Substitutions in a nanobody against a peptidoglycan-binding protein

The target was a peptidoglycan-binding domain-containing protein from Streptomycetaceae, possibly one domain of it: MRTLFTGITRKAGIAVAAAGIATGIMAGTATASTSAGWIGPGQTNNSHGVWCVQAAINASPVPTPILDEDGRYGSKTEAGIKAFQKYYHLTTNGKADGIVGPKTGNKVWDLDDNSTYCYTYVPTTY

The starting nanobody, numbered sequentially along its chain, was this: QVQLQESGGGLVQAGGSLRLSCTYSGQTFRFSFRGWFRQAPGKERETVATISGAGNRIQYADAVKGRFTISRDNAKDTVYLEMNSLKPEDTAVYYCASLRMSRGELVPINWGQGTQVTVSS

The predicted pose of the binder on its target:
Amino acid sequence: MRTLFTGITRKAGIAVAAAGIATGIMAGTATASTSAGWIGPGQTNNSHGVWCVQAAINASPVPTPILDEDGRYGSKTEAGIKAFQKYYHLTTNGKADGIVGPKTGNKVWDLDDNSTYCYTYVPTTY
Amino acid sequence: QVQLQESGGGLVQAGGSLRLSCTYSGQTFRFSFRGWFRQAPGKERETVATISGAGNRIQYADAVKGRFTISRDNAKDTVYLEMNSLKPEDTAVYYCASLRMSRGELVPINWGQGTQVTVSS
Repeated sequence: MRTLFTGITRKAGIAVAAAGIATGIMAGTATASTSAGWIGPGQTNNSHGVWCVQAAINASPVPTPILDEDGRYGSKTEAGIKAFQKYYHLTTNGKADGIVGPKTGNKVWDLDDNSTYCYTYVPTTY
Repeated sequence: QVQLQESGGGLVQAGGSLRLSCTYSGQTFRFSFRGWFRQAPGKERETVATISGAGNRIQYADAVKGRFTISRDNAKDTVYLEMNSLKPEDTAVYYCASLRMSRGELVPINWGQGTQVTVSS
């Protein structure tokens, strides 16, 4: 029973997403996404979380240039996050701030298909 | 643990049509780019078509434009290649792949096993 939980092929992520937040977060994943570092200007910008954000934006219908999925935060990734936030109405006081906190992170994780890998590195409310 | 499985290959006469399917199984990369590639005997594998997760970004090789259509059904985790007006030069093993954007290029990261398409004259 090897590494079925390391970002590849886990039904647990699907079950958590389908059932909402009740069992996945309450089951006490050791690195719950409520404590994951934020992504954006002045944030920790963990490379795994940035990669998850880039992949999610590229998977989305948002009309923005395709991002390199390299886990490196830069001006192209920031612009992609802002476009993503505007598209999905994930703004604060009507403004896209380019910061992936829990609200933006919920949509990022959805587009990563509730990946258990990305759950570790993308902040969410779940 | 990611797997891509092609189906729908076979023998068809020139001018005919064929639809390839590729089913993805895995918990990651489900909405990543998908592509169809082909390799004729004695030739290198070449890109046929690519499609983004949302289906709104599609590219075709010049040799297949207007004859082939790539599409995807995310509810079924399946990507399709509709091949019309087939020619003998379309004969190849067709491979499905998932891709990521790296350094300005879509790069294959997982491959299917391939399905043979043979177009007879």

All the structures and binding effects described here came from prediction, and none was measured.

Trial 1 was G26P+R30N, in the binder's CDR1. Gly26 had no steady contact, while Arg30 packed against the target's Asp113 and formed a salt bridge with it. When the pair was introduced into the starting design, predicted binding was greatly weakened. The variant could not be placed on the target with confidence. Asparagine lacks the charge for that salt bridge and proline restricts the backbone, so either could have been responsible.

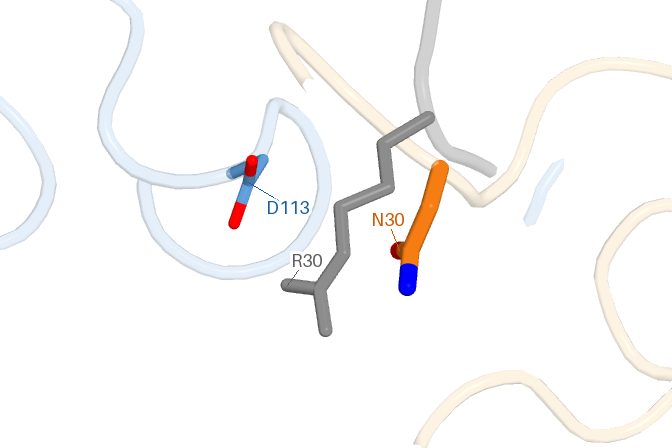
R30N overlaid on the earlier pose near the target's Asp113, with the old side chain gray, the new one orange and target residues blue. Dashes in these pictures mark polar contacts in a single prediction; a bond that most other predictions lack is treated as absent in the text.

Trial 2 was G53S+G104Q. Gly53 in CDR2 grazed the target's Ala59, and Gly104 in CDR3 hydrogen-bonded through its backbone to the target's Asp68. In silico, affinity fell far below that of the running best, and no reliable pose emerged. Glycine fits tight spaces and unusual turns, and perhaps one of these sites needed that freedom.

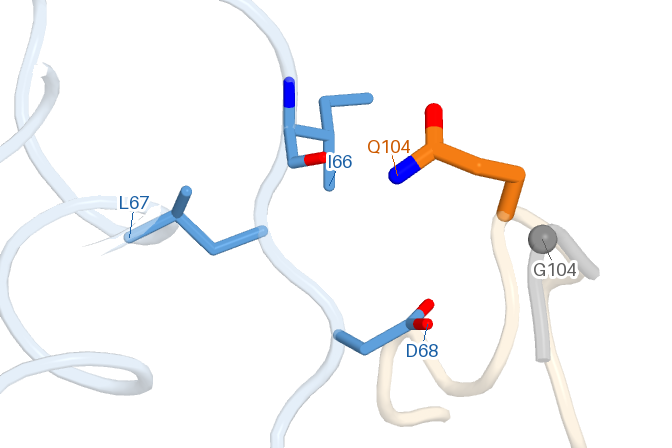
G104Q overlaid on the earlier pose beside the target's Ile66, Leu67 and Asp68.

Trial 3 was R100S, at a CDR3 arginine that only brushed the target's Glu69. In terms of predicted binding, this was an improvement, and the variant became the running best. Ser100 formed a hydrogen bond with Glu69. Arginine might seem the natural partner for a glutamate, but the short hydroxyl side chain was apparently better placed to meet it.

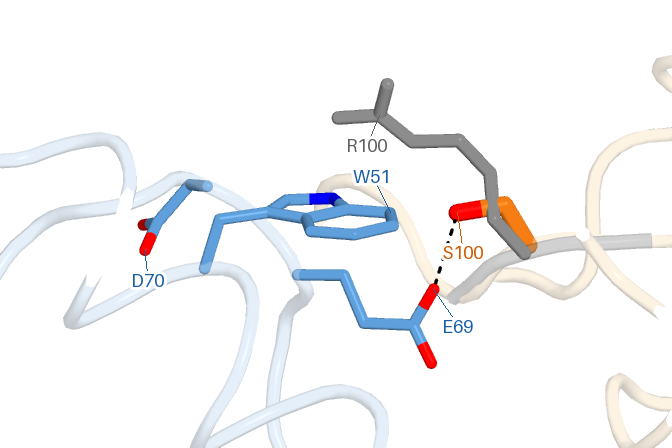
R100S with the target's Trp51, Glu69 and Asp70.

Trial 4 was N56P in CDR2, where Asn56 hydrogen-bonded to the backbone of the target's Pro61. The prediction was that, should this substitution be made, recognition would deteriorate sharply. Pro56 packed against Pro61 without the hydrogen bond, and the binder shifted. Its Ala54 lost Pro61, its Phe31 moved from the target's Asp113 to Ala55, and its Phe29 and Arg30 picked up Tyr117 and Asp112, respectively. Proline's rigid ring probably suited this loop poorly.

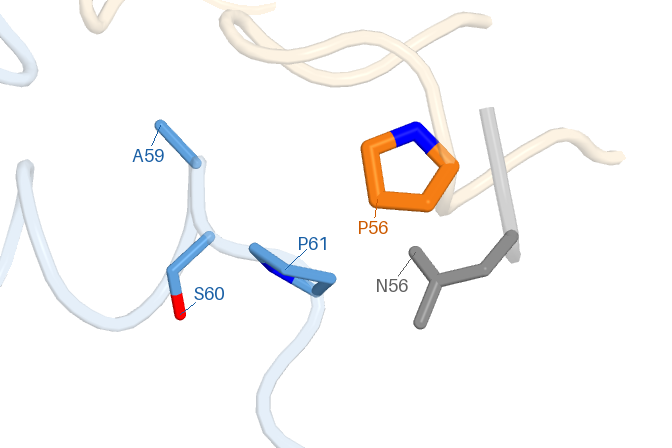
N56P with the target's Ala59, Ser60 and Pro61.

Trial 5 was F33I+N56Y+M101N. The binder's Phe33, in CDR1, rested on the target's Ile66, and Asn56 bonded to Pro61. Met101, in CDR3, lay against Ile66, Leu67 and Asp68 and made a backbone hydrogen bond with Glu69. With these introduced into the running best, modelled binding was much weaker, with no dependable pose. The cover over Ile66 may have suffered, but no substitution could be singled out.

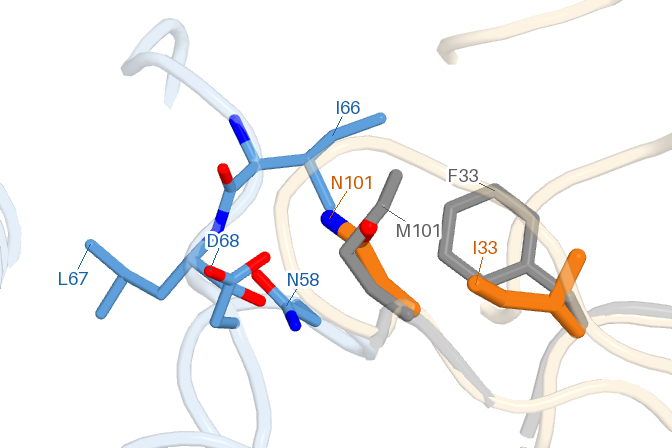
M101N and F33I overlaid on the earlier pose near the target's Asn58, Ile66, Leu67 and Asp68.

Trial 6 was F31K+F33I, replacing CDR1 rings that packed against the target's Asp113 and Ile66, respectively. Computed affinity declined steeply relative to the running best, and the docking position was uncertain. Lysine might have been expected to suit an aspartate, but any such attraction evidently did not make up for the loss of the rings.

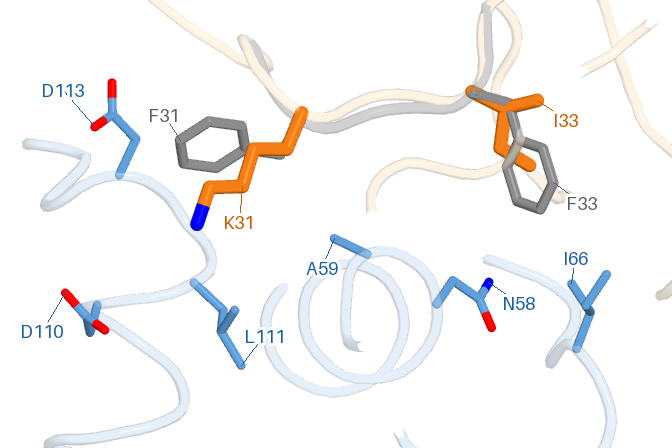
F31K and F33I overlaid on the earlier pose near the target's Asn58, Ile66, Leu111 and Asp113.

Trial 7 was F33Y, adding just a hydroxyl to the ring that rested on the target's Ile66. For predicted binding, this was a long step backward. The pose shifted, and Tyr33 made only glancing contact with the target's Asn58 and Ile66. The site seemed to have little room for a polar tip, so being aromatic was not enough.

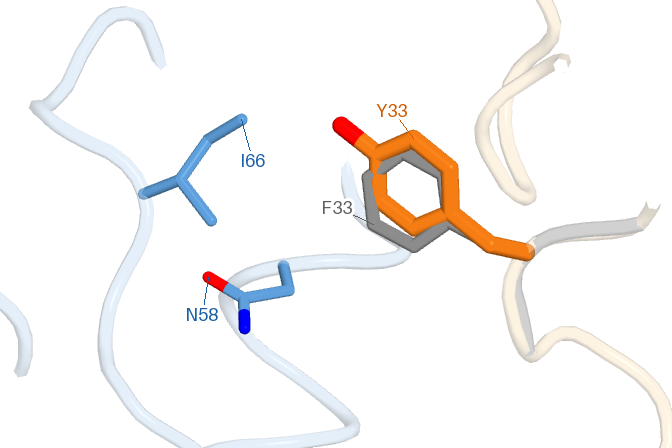
F33Y with the target's Asn58 and Ile66, the old binder overlaid on the new pose.

Trial 8 was R30K+R57P+G104D. The binder's Arg30 paired with the target's Asp113, and Gly104 bonded to Asp68. Arg57, in CDR2, hydrogen-bonded to the backbone of Val62 and Thr64 and leaned on Ile66. Recognition was expected to deteriorate severely should all three be made, and no trustworthy pose was found. Proline cannot donate hydrogen bonds, and an aspartate near Asp68 could be repelled, though neither effect was isolated.

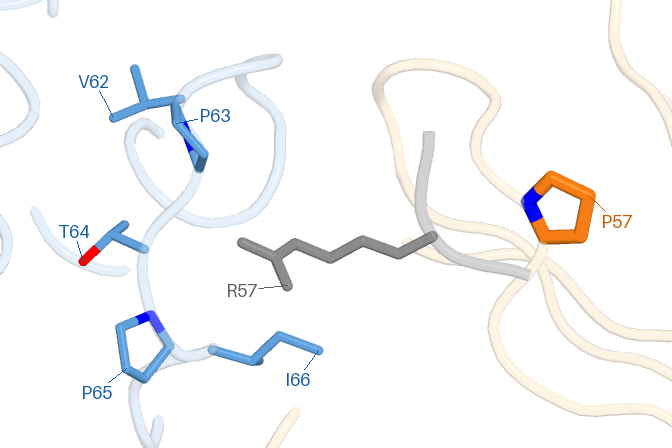
R57P overlaid on the earlier pose along the target's Val62 to Ile66.

Trial 9 was F31K+F33V+N56R, at binder residues that touched the target's Asp113, Ile66 and Pro61, respectively. When these entered the running best, predicted binding was greatly weakened, and the complex had no convincing arrangement. As in trial 6, both rings were gone, which may have been sufficient whatever the new arginine did.

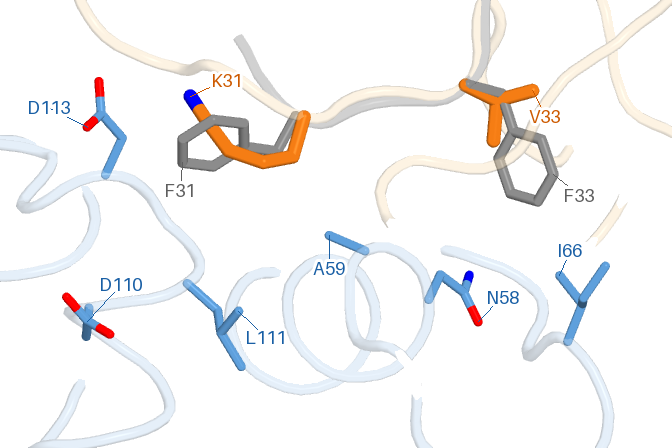
F31K and F33V overlaid on the earlier pose near the target's Asn58, Ile66, Leu111 and Asp113.

Trial 10 was R57S alone, at the arginine that reached the target's Val62, Thr64 and Ile66. In silico, affinity dropped far below the running best, leaving no reliable pose. Serine can donate a hydrogen bond, but it was probably too short to reach this stretch of target backbone.

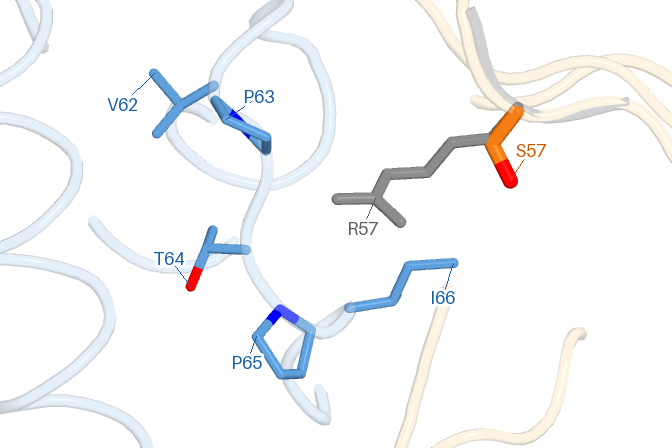
R57S overlaid on the earlier pose along the target's Val62 to Ile66.

Trial 11 was F33S, again at the ring on the target's Ile66. In terms of modelled binding, it was a major step backward, and the binder could not be positioned with confidence. A small polar residue would leave Ile66 poorly covered. Together with the tyrosine result, this suggested a need for both phenylalanine's bulk and its nonpolar edge.

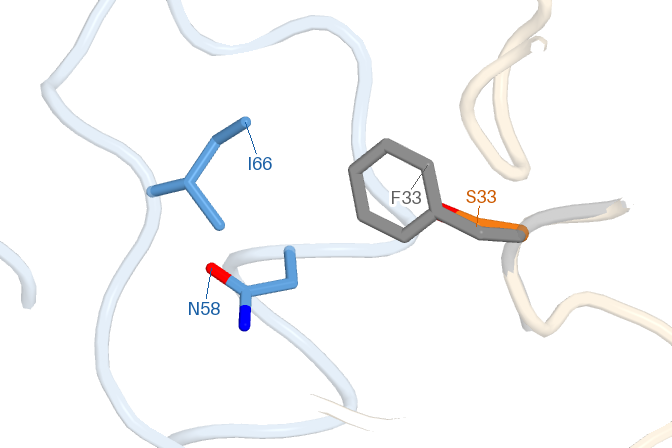
F33S overlaid on the earlier pose beside the target's Asn58 and Ile66.

Trial 12 was R30L+F31M+S102E. The binder's Arg30 and Phe31 both met the target's Asp113, while Ser102 in CDR3 skimmed Asp68. Should these be made, the prediction ran, recognition would deteriorate badly. No dependable pose resulted. Removing a positive charge beside one aspartate and adding a negative charge beside another both looked unfavorable, though their shares were unknown.

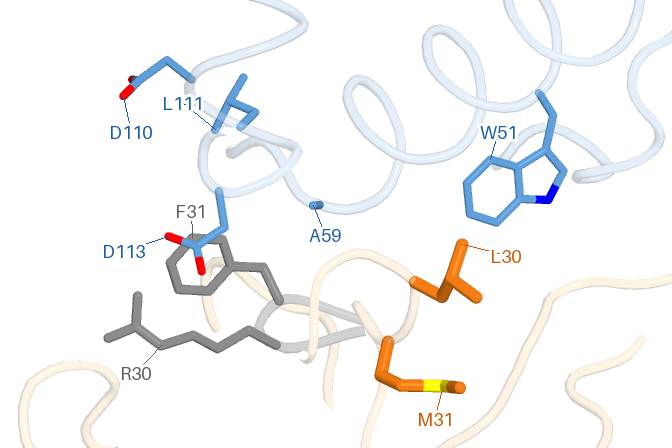
R30L and F31M overlaid on the earlier pose near the target's Trp51, Leu111 and Asp113.

Trial 13 was R30N+R103E, changing the salt-bridge partner of the target's Asp113 and a CDR3 arginine whose backbone bonded to Asp68. With both introduced, predicted binding was much weaker. Glu103 kept the backbone bond, but Asn30 merely grazed the target's Ala59, Leu111 and Asp113. The pose shifted, the binder's Phe31 traded Asp113 for Ala55 and Asp112, and Asn56 lost its bond to Pro61. The missing salt bridge was a plausible cause, as was a more negative binder facing an acidic surface.

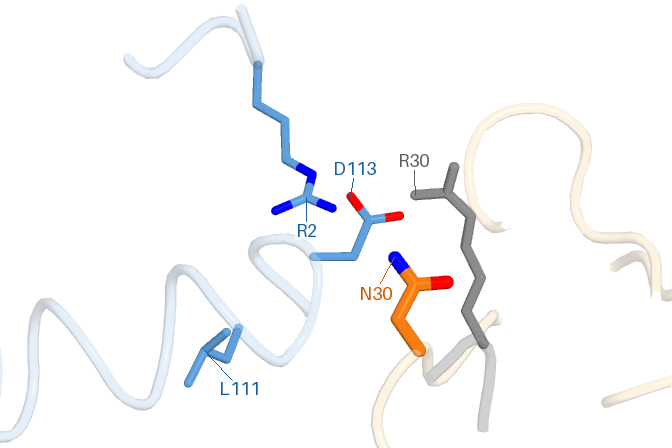
R30N with the target's Arg2, Leu111 and Asp113.

Trial 14 was R57K+M101S. The binder's Arg57 engaged the target's Val62, Thr64 and Ile66, while Met101 lay along Ile66 to Asp68 and bonded to the backbone of Glu69. In silico, affinity improved, and this variant became the running best. Lys57 gave up Thr64 but retained the Val62 bond and the Ile66 packing. Ser101 kept the backbone bond and exchanged methionine's packing for a hydrogen bond to Asp68. The binder's Phe33 also gained packing on Asn58, and Asn56 on Pro61. Lysine presumably preserved the reach that serine had lacked at 57, while a hydroxyl at 101 suited the acidic loop, but the credit belonged to the pair.

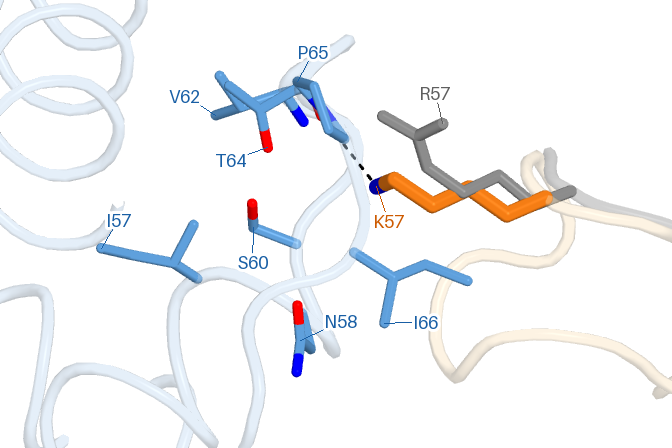
R57K with the target's Asn58, Val62, Thr64 and Ile66.

Trial 15 was F31L+S32R+S52N. The binder's Phe31 packed against the target's Asp113, Ser32 had no steady contact, and Ser52 in CDR2 just touched Asn58. For predicted binding, this was an improvement, and all three were carried forward. Arg32 packed against the target's Trp51 and formed a salt bridge with Glu69, while Asn52 hydrogen-bonded to the backbone of Asn58 and Ser60. Leu31 only brushed Ala59 and Leu111. The binder's Phe29 gained packing on Asp112 and Ser115 and a backbone bond to Asp113, though Lys57 left Ile66. Putting underused positions to work likely helped, but no substitution was tested alone. The ring at 31, at least in this company, was dispensable.

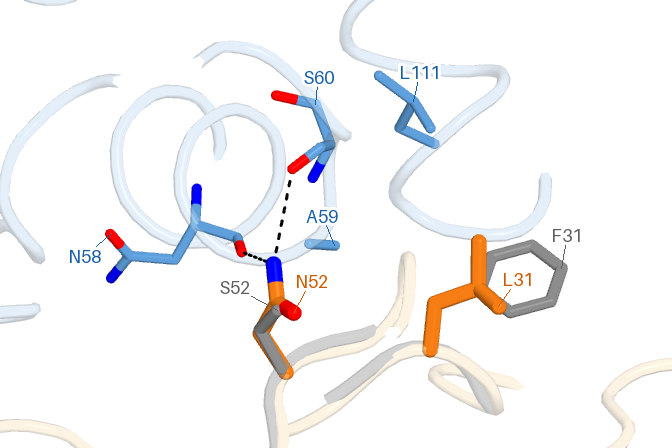
F31L and S52N with the target's Asn58, Ala59, Ser60 and Leu111, the old binder overlaid on the new pose.

Trial 16 was F29L+A54N. The binder's Phe29 nestled against the target's Trp51, Asp112, Ser115 and Cys118, with its backbone bonded to Asp113. Ala54 made a backbone bond with Ala59 and packed on Ser60 and Pro61. Recognition was predicted to deteriorate sharply should both be made. Asn54 kept alanine's contacts, but Leu29 held only Trp51 and Asp112, and the binder's Arg30 also lost a backbone bond to Asp113. This pointed toward leucine underfilling the ring's site, without clearing the asparagine.

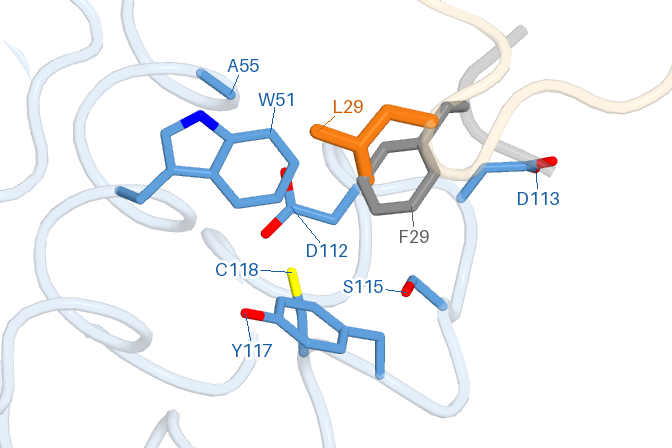
F29L with the target's Trp51, Asp112, Asp113, Ser115 and Cys118.

Trial 17 was N56S, at the asparagine that bonded to and packed on the target's Pro61. When it was introduced, predicted binding was essentially unchanged, and the running best was retained. Ser56 touched Ser60 and Pro61 only lightly. The binder's Lys57 gained a bond to the backbone of Ser60, while Arg30 lost its backbone bond to Asp113. The asparagine's hydrogen bond thus seemed expendable here, suggesting that proline's trouble in trial 4 had more to do with loop shape.

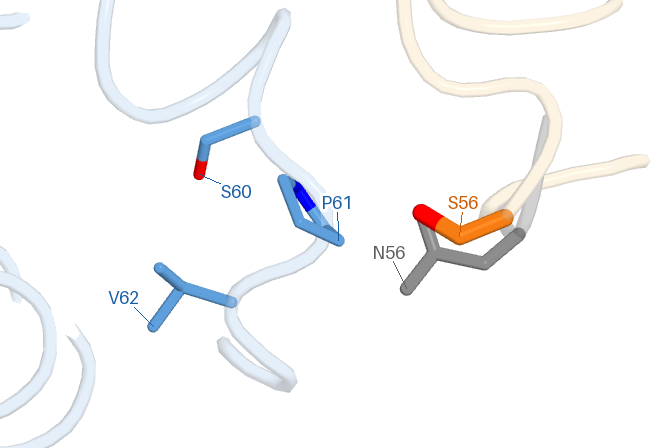
N56S with the target's Ser60, Pro61 and Val62.

The overall best was the design from trial 15, carrying F31L+S32R+S52N+R57K+R100S+M101S. It had a confidently modelled interface and was predicted to bind far better than the start: QVQLQESGGGLVQAGGSLRLSCTYSGQTFRLRFRGWFRQAPGKERETVATINGAGNKIQYADAVKGRFTISRDNAKDTVYLEMNSLKPEDTAVYYCASLSSSRGELVPINWGQGTQVTVSS

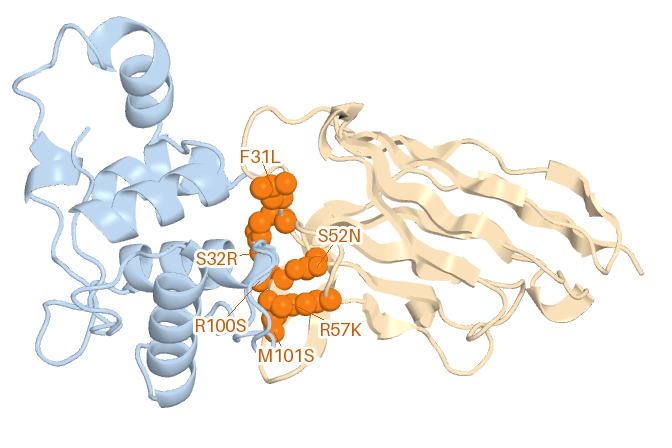
The final complex, with the target pale blue, the binder pale orange and side chains that differ from the start as orange spheres.

So what did this target want? In CDR1, the predictions favored phenylalanine at 29, against the target's Trp51 and Cys118, and especially at 33, against Asn58 and Ile66, where neither tyrosine nor serine would do. They favored arginines at 30 and 32, facing the target's Asp113 and Glu69, although neither was changed alone.

In CDR2, they favored hydrogen bonds to the target's backbone from Asn58 to Val62, supplied by asparagine at 52, the backbone of Ala54, and a long, positively charged residue at 57. Position 56 accepted asparagine or serine. In CDR3, they favored small hydroxyl side chains at 100 and 101 for the target's Glu69 and Asp68, with the backbone of Arg103 and Gly104 also holding Asp68.

The predictions argued against proline at 56 and serine at 57. More tentatively, since these changes came only in combinations, they argued against shrinking Phe29, replacing Arg30 or Gly104, and putting acidic residues in CDR3 opposite the target's own acidic loop.